Mutating a nanobody against a Streptomyces DUF296 protein

The target is a DUF296 domain-containing protein from Streptomyces, possibly a single domain of it: MLTIEIPQDVEMMGRLTEELERRGVRDGAIASVIGAVDECTVSTMPRGDASSDVLRTYTDPLEMFGSGEVRDGVPHVHAVFGTADGSAVAGHVHAATARTWFVRVYVIPSA

The starting nanobody, numbered sequentially rather than by an antibody scheme: EVQLVESGGGLVQAGGSLRLSCVASGITIDESALAWYRQPPGNERDWVATIVLDRTYYADSVKGRFTVSRDNAKNTLYLQMNSLEPEDTATYYCWDHSKSIWGQGTLVTVSS

In silico complex, binder last:
């Protein structure tokens, strides 16, 4: 199992892709994503249409956890982000950045 | 259906500038999460920049030198590369996060 730490002021999905490539991970499980971010962009699907995306950016301190997979060297992460009022937003993560804390990613490579 | 076609690559001297284009069809570029990656000869693919909604993000190695932008009327993503170094030599790809679609790439060679 690999552990990848995403530091402050760097975009998580871009850095994660670089780290997976550097470590030779082409395919595998992202068993856990845990941390806190100050900004994220996630997508969901419109009501009644699973083939389209709705993107939304949240600019607020957010506790987060998620999981996903690596396919052909590309990470796919779905995550839940806790909001200040105790609600949650969730979806397919396209970008996230920590400015106060960090994100740690646990990866299980396939064969 | 979805296509991404990169262009604008070529041979350039160190310190020079180049602008890459990625023309999209089958998607609307201002409603997509898009990125530039590059693959140096004989090496792994590196992330370069991401643009999503009104946000842009850059790898540390290109911050201050590269700028990602888009022209919604032309459905085209751009990468403006300034102060080029030999280490920037690579095939540059644009990529759509949602569709997991790569372009064919455009080669940039930076000579000393």
């Amino acid at each position: 199992m690999l552990t990848i730490e995403i530091p402050q002021d760097v975009e998580m999905m871009g850095r994660l892709t670089e780290e997976l490539e550097r470590r030779g991970v082409r395919d595998g499980a992202i068993a856990s994503v845990i941390g806190a971010v100050d900004e994220c962009t996630v997508s969901t699907m419109p009501r009644g249409d699973a083939s389209s995306d709705v993107l939304r950016t949240y600019t607020d301190p957010l506790e987060m956890f998620g999981s996903g997979e690596v396919r052909d060297g590309v990470p796919h992460v779905h995550a839940v982000f806790g909001t200040a009022d105790g609600s949650a937003v969730a979806g397919h993560v396209h970008a996230a950045t920590a400015r106060t804390w960090f994100v740690r990613v646990y990866v299980i490579p396939s064969a | 259906e979805v296509q991404l076609v990169e262009s604008g690559g070529g041979l350039v001297q160190a310190g020079g500038s180049l602008r890459l284009s990625c023309v999209a069809s089958g998607i609307t570029i201002d409603e997509s999460a898009l990125a530039w990656y590059r693959q140096p000869p004989g090496n792994e693919r590196d992330w370069v920049a991401t643009i999503v909604l009104d946000r842009t993000y850059y790898a540390d190695s290109v911050k201050g030198r590269f700028t990602v932008s888009r022209d919604n009327a032309k459905n085209t993503l751009y990468l403006q590369m300034n102060s080029l170094e030999p280490e920037d030599t690579a095939t540059y790809y644009c990529w759509d996060h949602s569709k997991s679609i790569w372009g064919q790439g455009t080669l940039v060679t930076v000579s000393s």

Every structure and binding outcome described here is a computer prediction, not a measurement.

Step 1. What does Leu53Phe do in the nanobody's CDR2, where the leucine rests against target Leu55 and Arg56? Prediction: Affinity falls, and the model gives no reliable pose. Phenylalanine keeps the hydrophobic character but adds a rigid ring, which may fit this surface less well. The starting design remains the parent sequence.

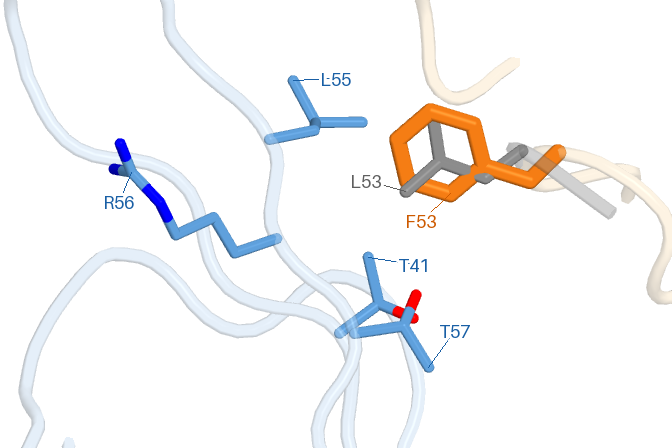
Leu53Phe near target Thr41, Leu55, Arg56 and Thr57, with the old side chain gray, the new one orange and the target's residues blue. Throughout, dashed lines are the polar contacts of just the one model drawn; the text counts only contacts that most of the models share.

Step 2. How does Leu53Tyr fare in place of the same leucine, the neighbor of target Leu55 and Arg56? Prediction: The nanobody is far less likely to bind, and its placement is uncertain. Tyrosine brings both a ring and a hydroxyl that needs water or a hydrogen-bond partner, and either could be a burden here. The leucine stays.

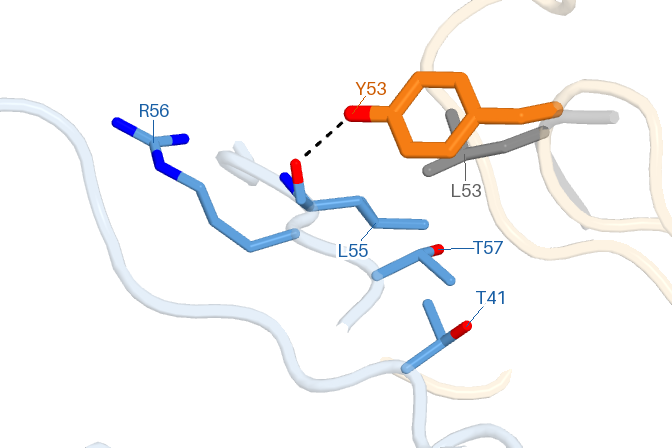
Leu53Tyr with target Thr41, Leu55, Arg56 and Thr57.

Step 3. What comes of Tyr57Leu/Ser100Met? Tyr57 in CDR2 lies against target Glu11 and Ala95 and hydrogen-bonds to Glu39, while Ser100 in CDR3 only grazes target His76. Prediction: Affinity falls sharply, with no dependable pose. Losing the tyrosine's broad ring and hydroxyl is a plausible cause, though the methionine may share the blame. Neither mutation is kept.

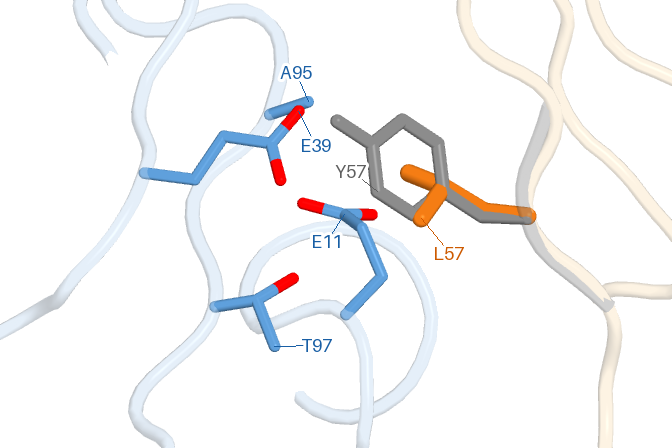
Tyr57Leu laid onto the earlier pose, with target Glu11, Glu39, Ala95 and Thr97.

Step 4. What happens with Val52Gly, at a CDR2 position that touches target Thr41? Prediction: Binding becomes much less likely, and the model cannot settle on a complex. Glycine removes the side chain and frees the backbone, so it may cost both a nonpolar contact and support for the loop. The parent sequence is unchanged.

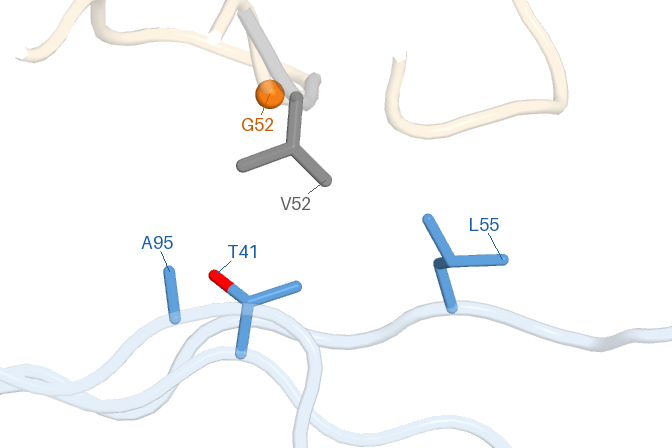
Val52Gly laid onto the earlier pose, with target Thr41, Leu55 and Ala95.

Step 5. Ala59, at the end of the nanobody's CDR2, just brushes Glu18 on a target helix. What is the effect of Ala59Phe? Prediction: There is a large fall in affinity and no trustworthy pose. A light contact need not mean spare room, and the ring may crowd the helix or its own neighbors. The alanine is retained.

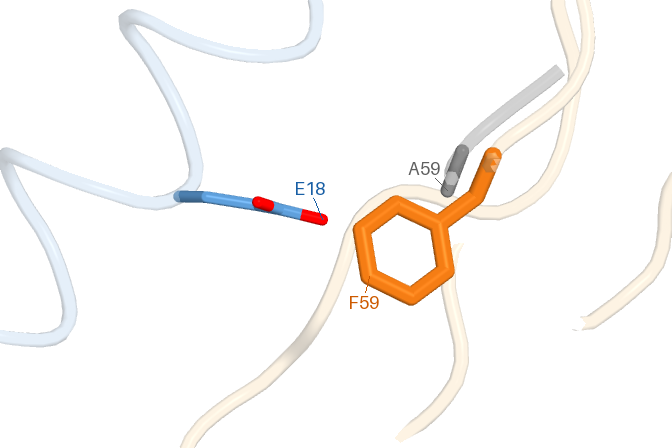
Ala59Phe beside target Glu18.

Step 6. How does Val52Asn change matters, replacing the CDR2 valine that sits against target Thr41? Prediction: The model finds the variant far less likely to bind and cannot place it with confidence. Asparagine is close to valine in size, but polar and unbranched at the beta carbon. Taken with the glycine result, this suggests a need for a compact hydrophobic side chain, and Val52 stays.

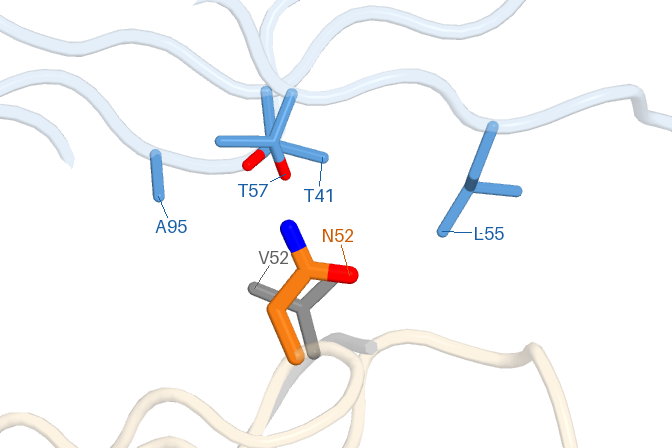
Val52Asn laid onto the earlier pose, with target Thr41, Leu55, Thr57 and Ala95.

Step 7. What follows from His97Asn in CDR3, where the histidine makes only slight contact with target His94? Prediction: Affinity rises. Asn97 lies against target His94 and hydrogen-bonds to it, so the smaller amide seems better placed than the ring. The framework contacts also rearrange. Nanobody Tyr37 gives up its hydrogen bond to target Thr17 and meets Val74, nanobody Glu44 leaves target Glu21 for a salt bridge with Arg26, and nanobody Arg45 loses its backbone hydrogen bond to target Glu21. This variant becomes the parent sequence.

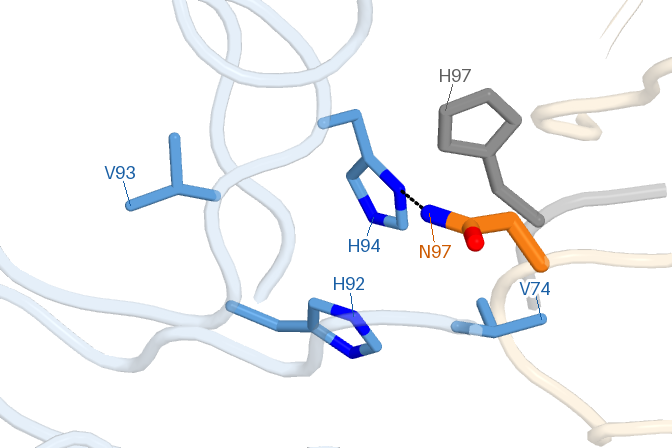
His97Asn with target Val74, His92, Val93 and His94.

Step 8. What does Ala33Val/Ser98Asn do? Ala33 in CDR1 rests on target His94, and Ser98 in CDR3 lightly touches target Ser43, Asp53, His92 and His94. Prediction: Affinity falls. Val33 still meets target His94 and Asn98 hydrogen-bonds to target Asp53, but the framework loses its Tyr37 contact with target Val74 and its Glu44 salt bridge with target Arg26. Nanobody Asp46 also comes near the like-charged target Glu18. The bulkier valine may nudge the nanobody out of position, although the mutations are not tested apart. The pair is dropped.

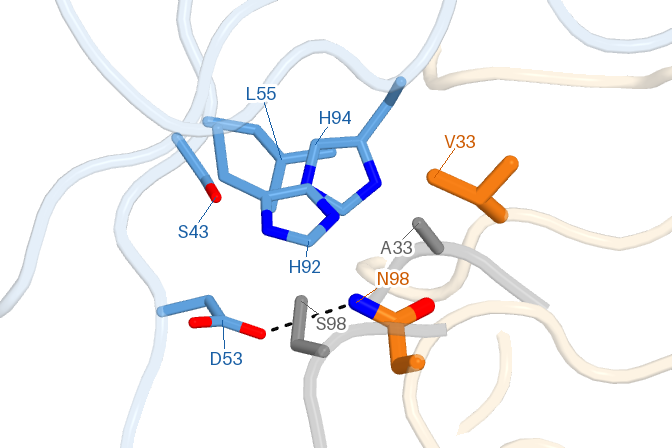
Ala33Val/Ser98Asn with target Ser43, Asp53, Leu55, His92 and His94.

Step 9. Ser32 in CDR1 skims target Leu55. How does Ser32Leu compare? Prediction: Affinity is essentially unchanged. The leucine makes no more than a glancing contact either, so its added hydrophobic surface apparently goes unused. Nearby, nanobody Val52 gains contact with target His94, while nanobody Leu53 loses target Arg56. The parent sequence keeps its serine.

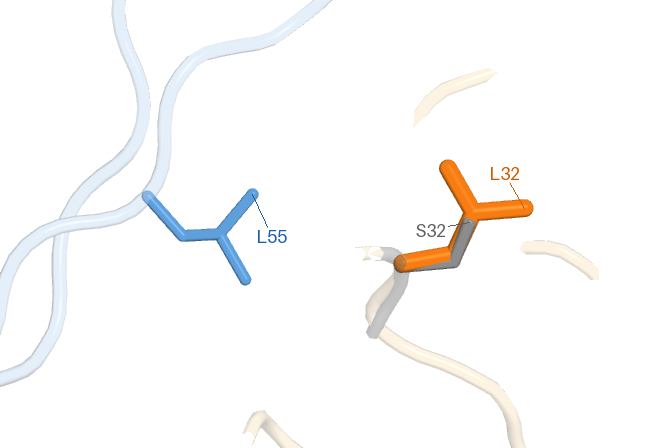
Ser32Leu beside target Leu55.

Step 10. What is the result of Leu53Trp/Arg55Ser in CDR2? The leucine contacts target Leu55 and Arg56, and the arginine forms a salt bridge with target Glu39. Prediction: The pair makes binding far less likely. Trp53 retains only the contact with target Leu55, and Ser55 finds no stable partner, though the backbone of nanobody Arg45 gains a hydrogen bond to target Arg26. The result fits the earlier trouble with rings at position 53, but the serine's short reach could also contribute. Both mutations are discarded.

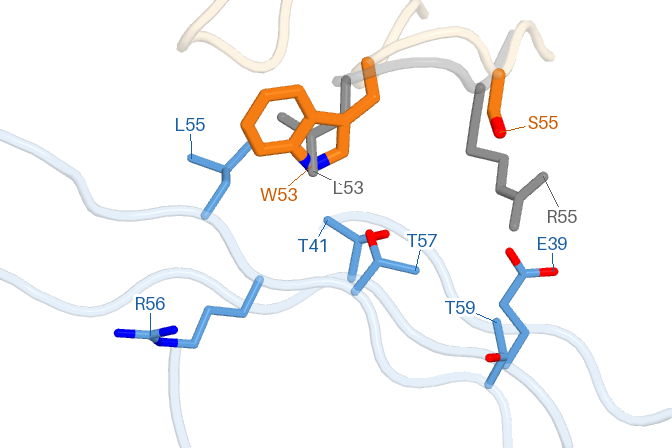
Leu53Trp/Arg55Ser with target Glu39, Thr41, Leu55, Arg56, Thr57 and Thr59.

Step 11. How does the nanobody respond to Tyr57Lys/Asn97Ser? Tyr57 lies on target Glu11 and Ala95, and Asn97 touches and hydrogen-bonds to target His94. Prediction: Affinity drops steeply, and no credible pose emerges. Lysine could in principle pair with target Glu11 but lacks the flat ring, and serine may be too short to replace the amide. With two contact sites altered together, the loss cannot be assigned to either. The parent sequence stands.

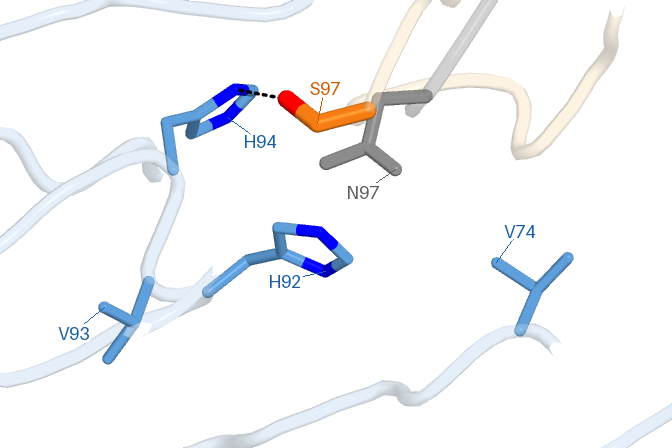
Asn97Ser with target Val74, His92, Val93 and His94.

Step 12. Arg55 in CDR2 lies against target Glu39 and forms a salt bridge with it. What does Arg55Gln do? Prediction: The nanobody is more likely to bind. Gln55 hydrogen-bonds to target Thr41 and Thr57, while nanobody Leu53 loses contact with target Arg56. Salt bridges at a protein surface often contribute little, and a neutral amide that reaches both threonines appears to suit these strands better. The mutation joins Asn97 in the parent sequence.

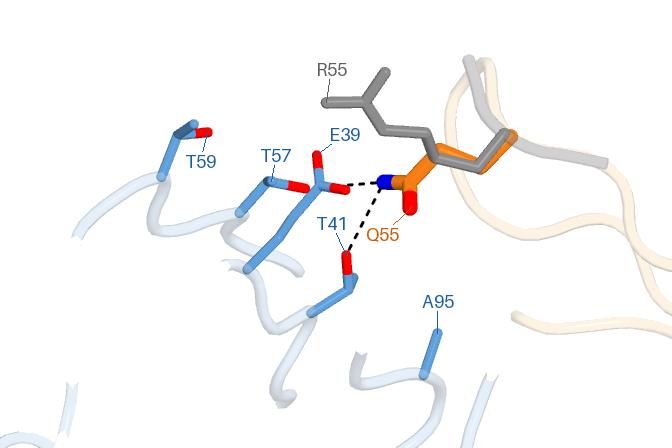
Arg55Gln with target Glu39, Thr41, Thr57, Thr59 and Ala95.

Step 13. What comes of Ser98Tyr/Lys99Gln in CDR3? In the current parent sequence, Ser98 hydrogen-bonds to target His94, while Lys99 bonds to the backbone of target Ser51 and forms a salt bridge with Asp53. Prediction: Affinity falls. Tyr98 rests on target Ser52 and Asp53 and hydrogen-bonds to the backbone of Ala50 and Ser52. Gln99 keeps the bond to target Ser51, but the salt bridge and the serine's bond to target His94 are gone. The new contacts with the target loop seemingly do not repay those losses, and neither mutation goes forward.

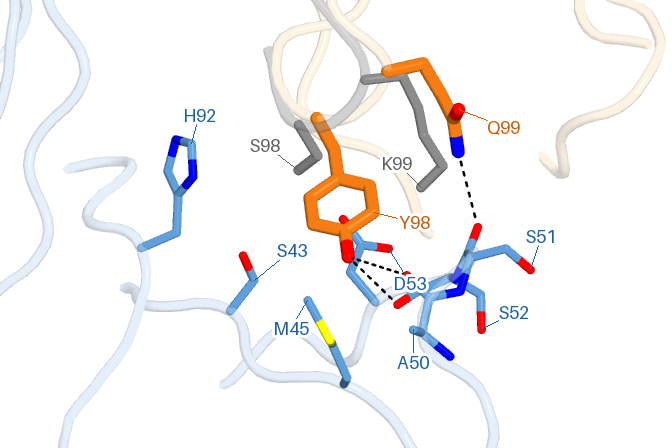
Ser98Tyr/Lys99Gln with target Ser43, Met45, Ala50, Ser51, Ser52, Asp53 and His92.

Step 14. How does Ala59His/Ser98Tyr fare, given that the nanobody's Ala59 is at the fringe of target Glu18 and its Ser98 hydrogen-bonds to target His94? Prediction: Binding is much less likely, and the pose is unreliable. The result echoes Ala59Phe and suggests little room for a ring at position 59, though Tyr98 may add to the cost. The parent sequence is unchanged.

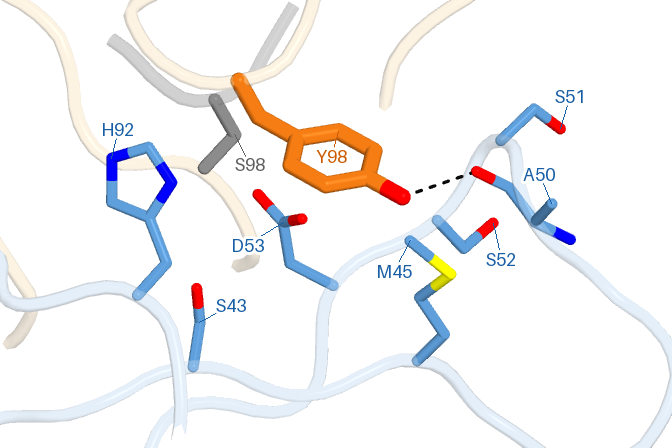
Ser98Tyr with target Ser43, Met45, Ala50, Ser51, Ser52, Asp53 and His92.

Step 15. What happens with Ala33Leu/Leu53Tyr, where the CDR1 alanine touches target His94 and the CDR2 leucine touches target Leu55? Prediction: Affinity falls a long way. The nanobody shifts, bringing Leu33 against target Met13. Tyr53 now contacts target Glu11, Glu39, Thr41 and Ala95, with hydrogen bonds to Thr41, while framework Trp47 loses target Gly14 and gains Glu21. The larger side chains probably do not fit the previous arrangement, and the tyrosine's new contacts do not make up for the move. The pair is set aside.

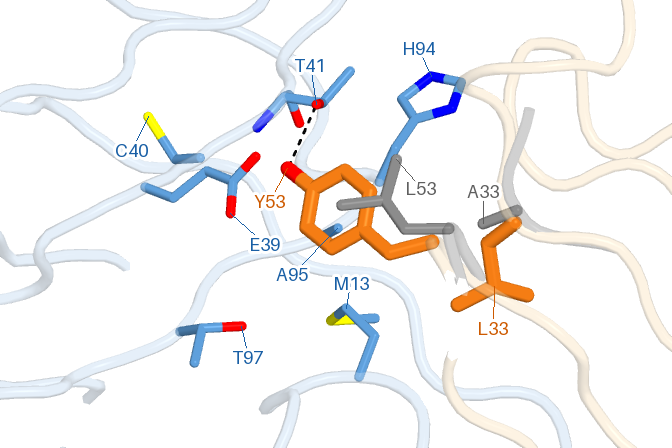
Ala33Leu/Leu53Tyr with the old binder laid onto the new pose, showing target Met13, Glu39, Cys40, Thr41, His94, Ala95 and Thr97.

Step 16. What is the effect of Asn97Arg, at the CDR3 position that rests on target His94 and hydrogen-bonds to it? Prediction: The variant is less likely to bind. Arg97 hydrogen-bonds instead to target His76 and His92 and lies against the latter. The long, charged side chain seems to overshoot target His94, where the short amide fits well. Asn97 stays.

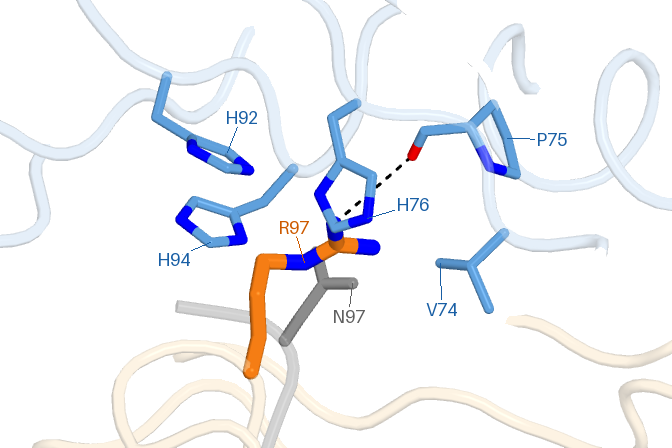
Asn97Arg with target Val74, Pro75, His76, His92 and His94.

Step 17. What does Ser32His/Ser98Asn do? Ser32 in CDR1 grazes target Leu55, and Ser98 in CDR3 hydrogen-bonds to target His94. Prediction: Affinity rises. His32 lightly touches target Asp53 and Leu55, and Asn98 settles against target Asp53 in place of the bond to His94. These modest contacts do not clearly explain the gain, and neither mutation can be credited alone. Asn98 also appeared in the weaker variant of step 8, so either Val33 was the problem there or the asparagine depends on its surroundings. Both mutations are carried forward.

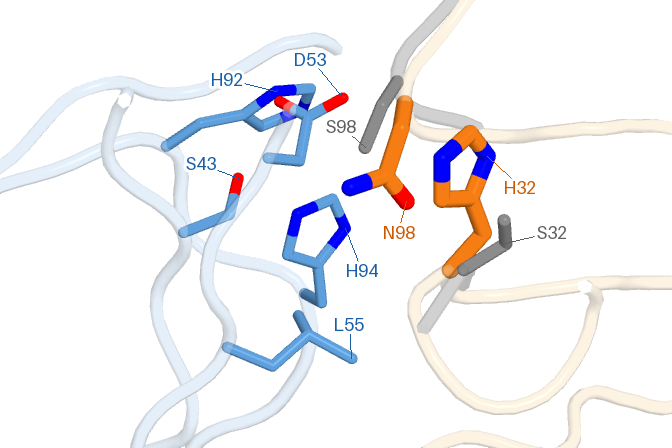
Ser32His/Ser98Asn with target Ser43, Asp53, Leu55, His92 and His94.

The best design overall carries Ser32His/Arg55Gln/His97Asn/Ser98Asn. By the model, it is far more likely to bind than the starting nanobody, and its interface is predicted with confidence.

Its sequence is: EVQLVESGGGLVQAGGSLRLSCVASGITIDEHALAWYRQPPGNERDWVATIVLDQTYYADSVKGRFTVSRDNAKNTLYLQMNSLEPEDTATYYCWDNNKSIWGQGTLVTVSS

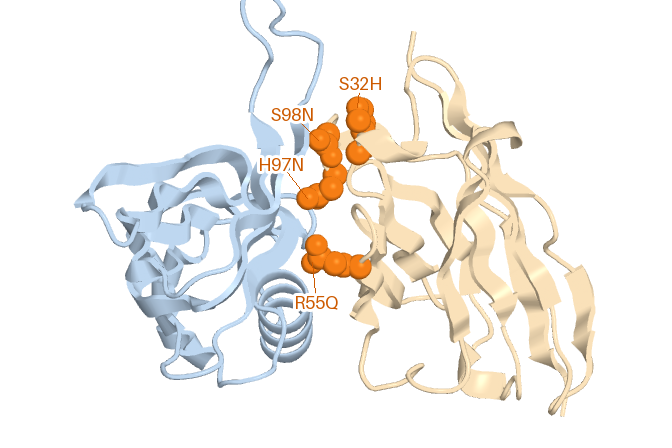
The final complex, with the target pale blue, the nanobody pale orange and the side chains that differ from the start as orange spheres.

What does this target want from a binder? The predictions favor neutral amides of the right length against its strands: nanobody Asn97 for target His94, and Gln55 for target Thr41 and Thr57. These are the two gains traced to single mutations. They also favor compact hydrophobic side chains at nanobody Val52 and Leu53, both of which end up on target Leu55. Results from paired mutations support keeping Ala33 small beside target His94, Tyr57 aromatic over target Glu11 and Ala95, and Lys99 positive near target Asp53. His32 and Asn98 are favored as a pair.

The framework supplies much of the remaining modelled interface, although these contacts are not tested by mutation. Nanobody Trp47 lies on the target helix at Gly14, Thr17 and Glu18. Nanobody Tyr37 and Trp102 join CDR3's Trp95 around target Val74, and nanobody Glu44 and Arg45 form salt bridges with target Arg26 and Asp72, respectively.

On the nanobody, the predictions argue against rings at positions 53 and 59, glycine or asparagine at 52, and arginine at 97. Less firmly, since they appear only in pairs, they also disfavor larger side chains at 33, tyrosine at 98 and replacing Tyr57. Throughout, predicted affinity seems to depend more on how well a side chain fits than on how many contacts it adds.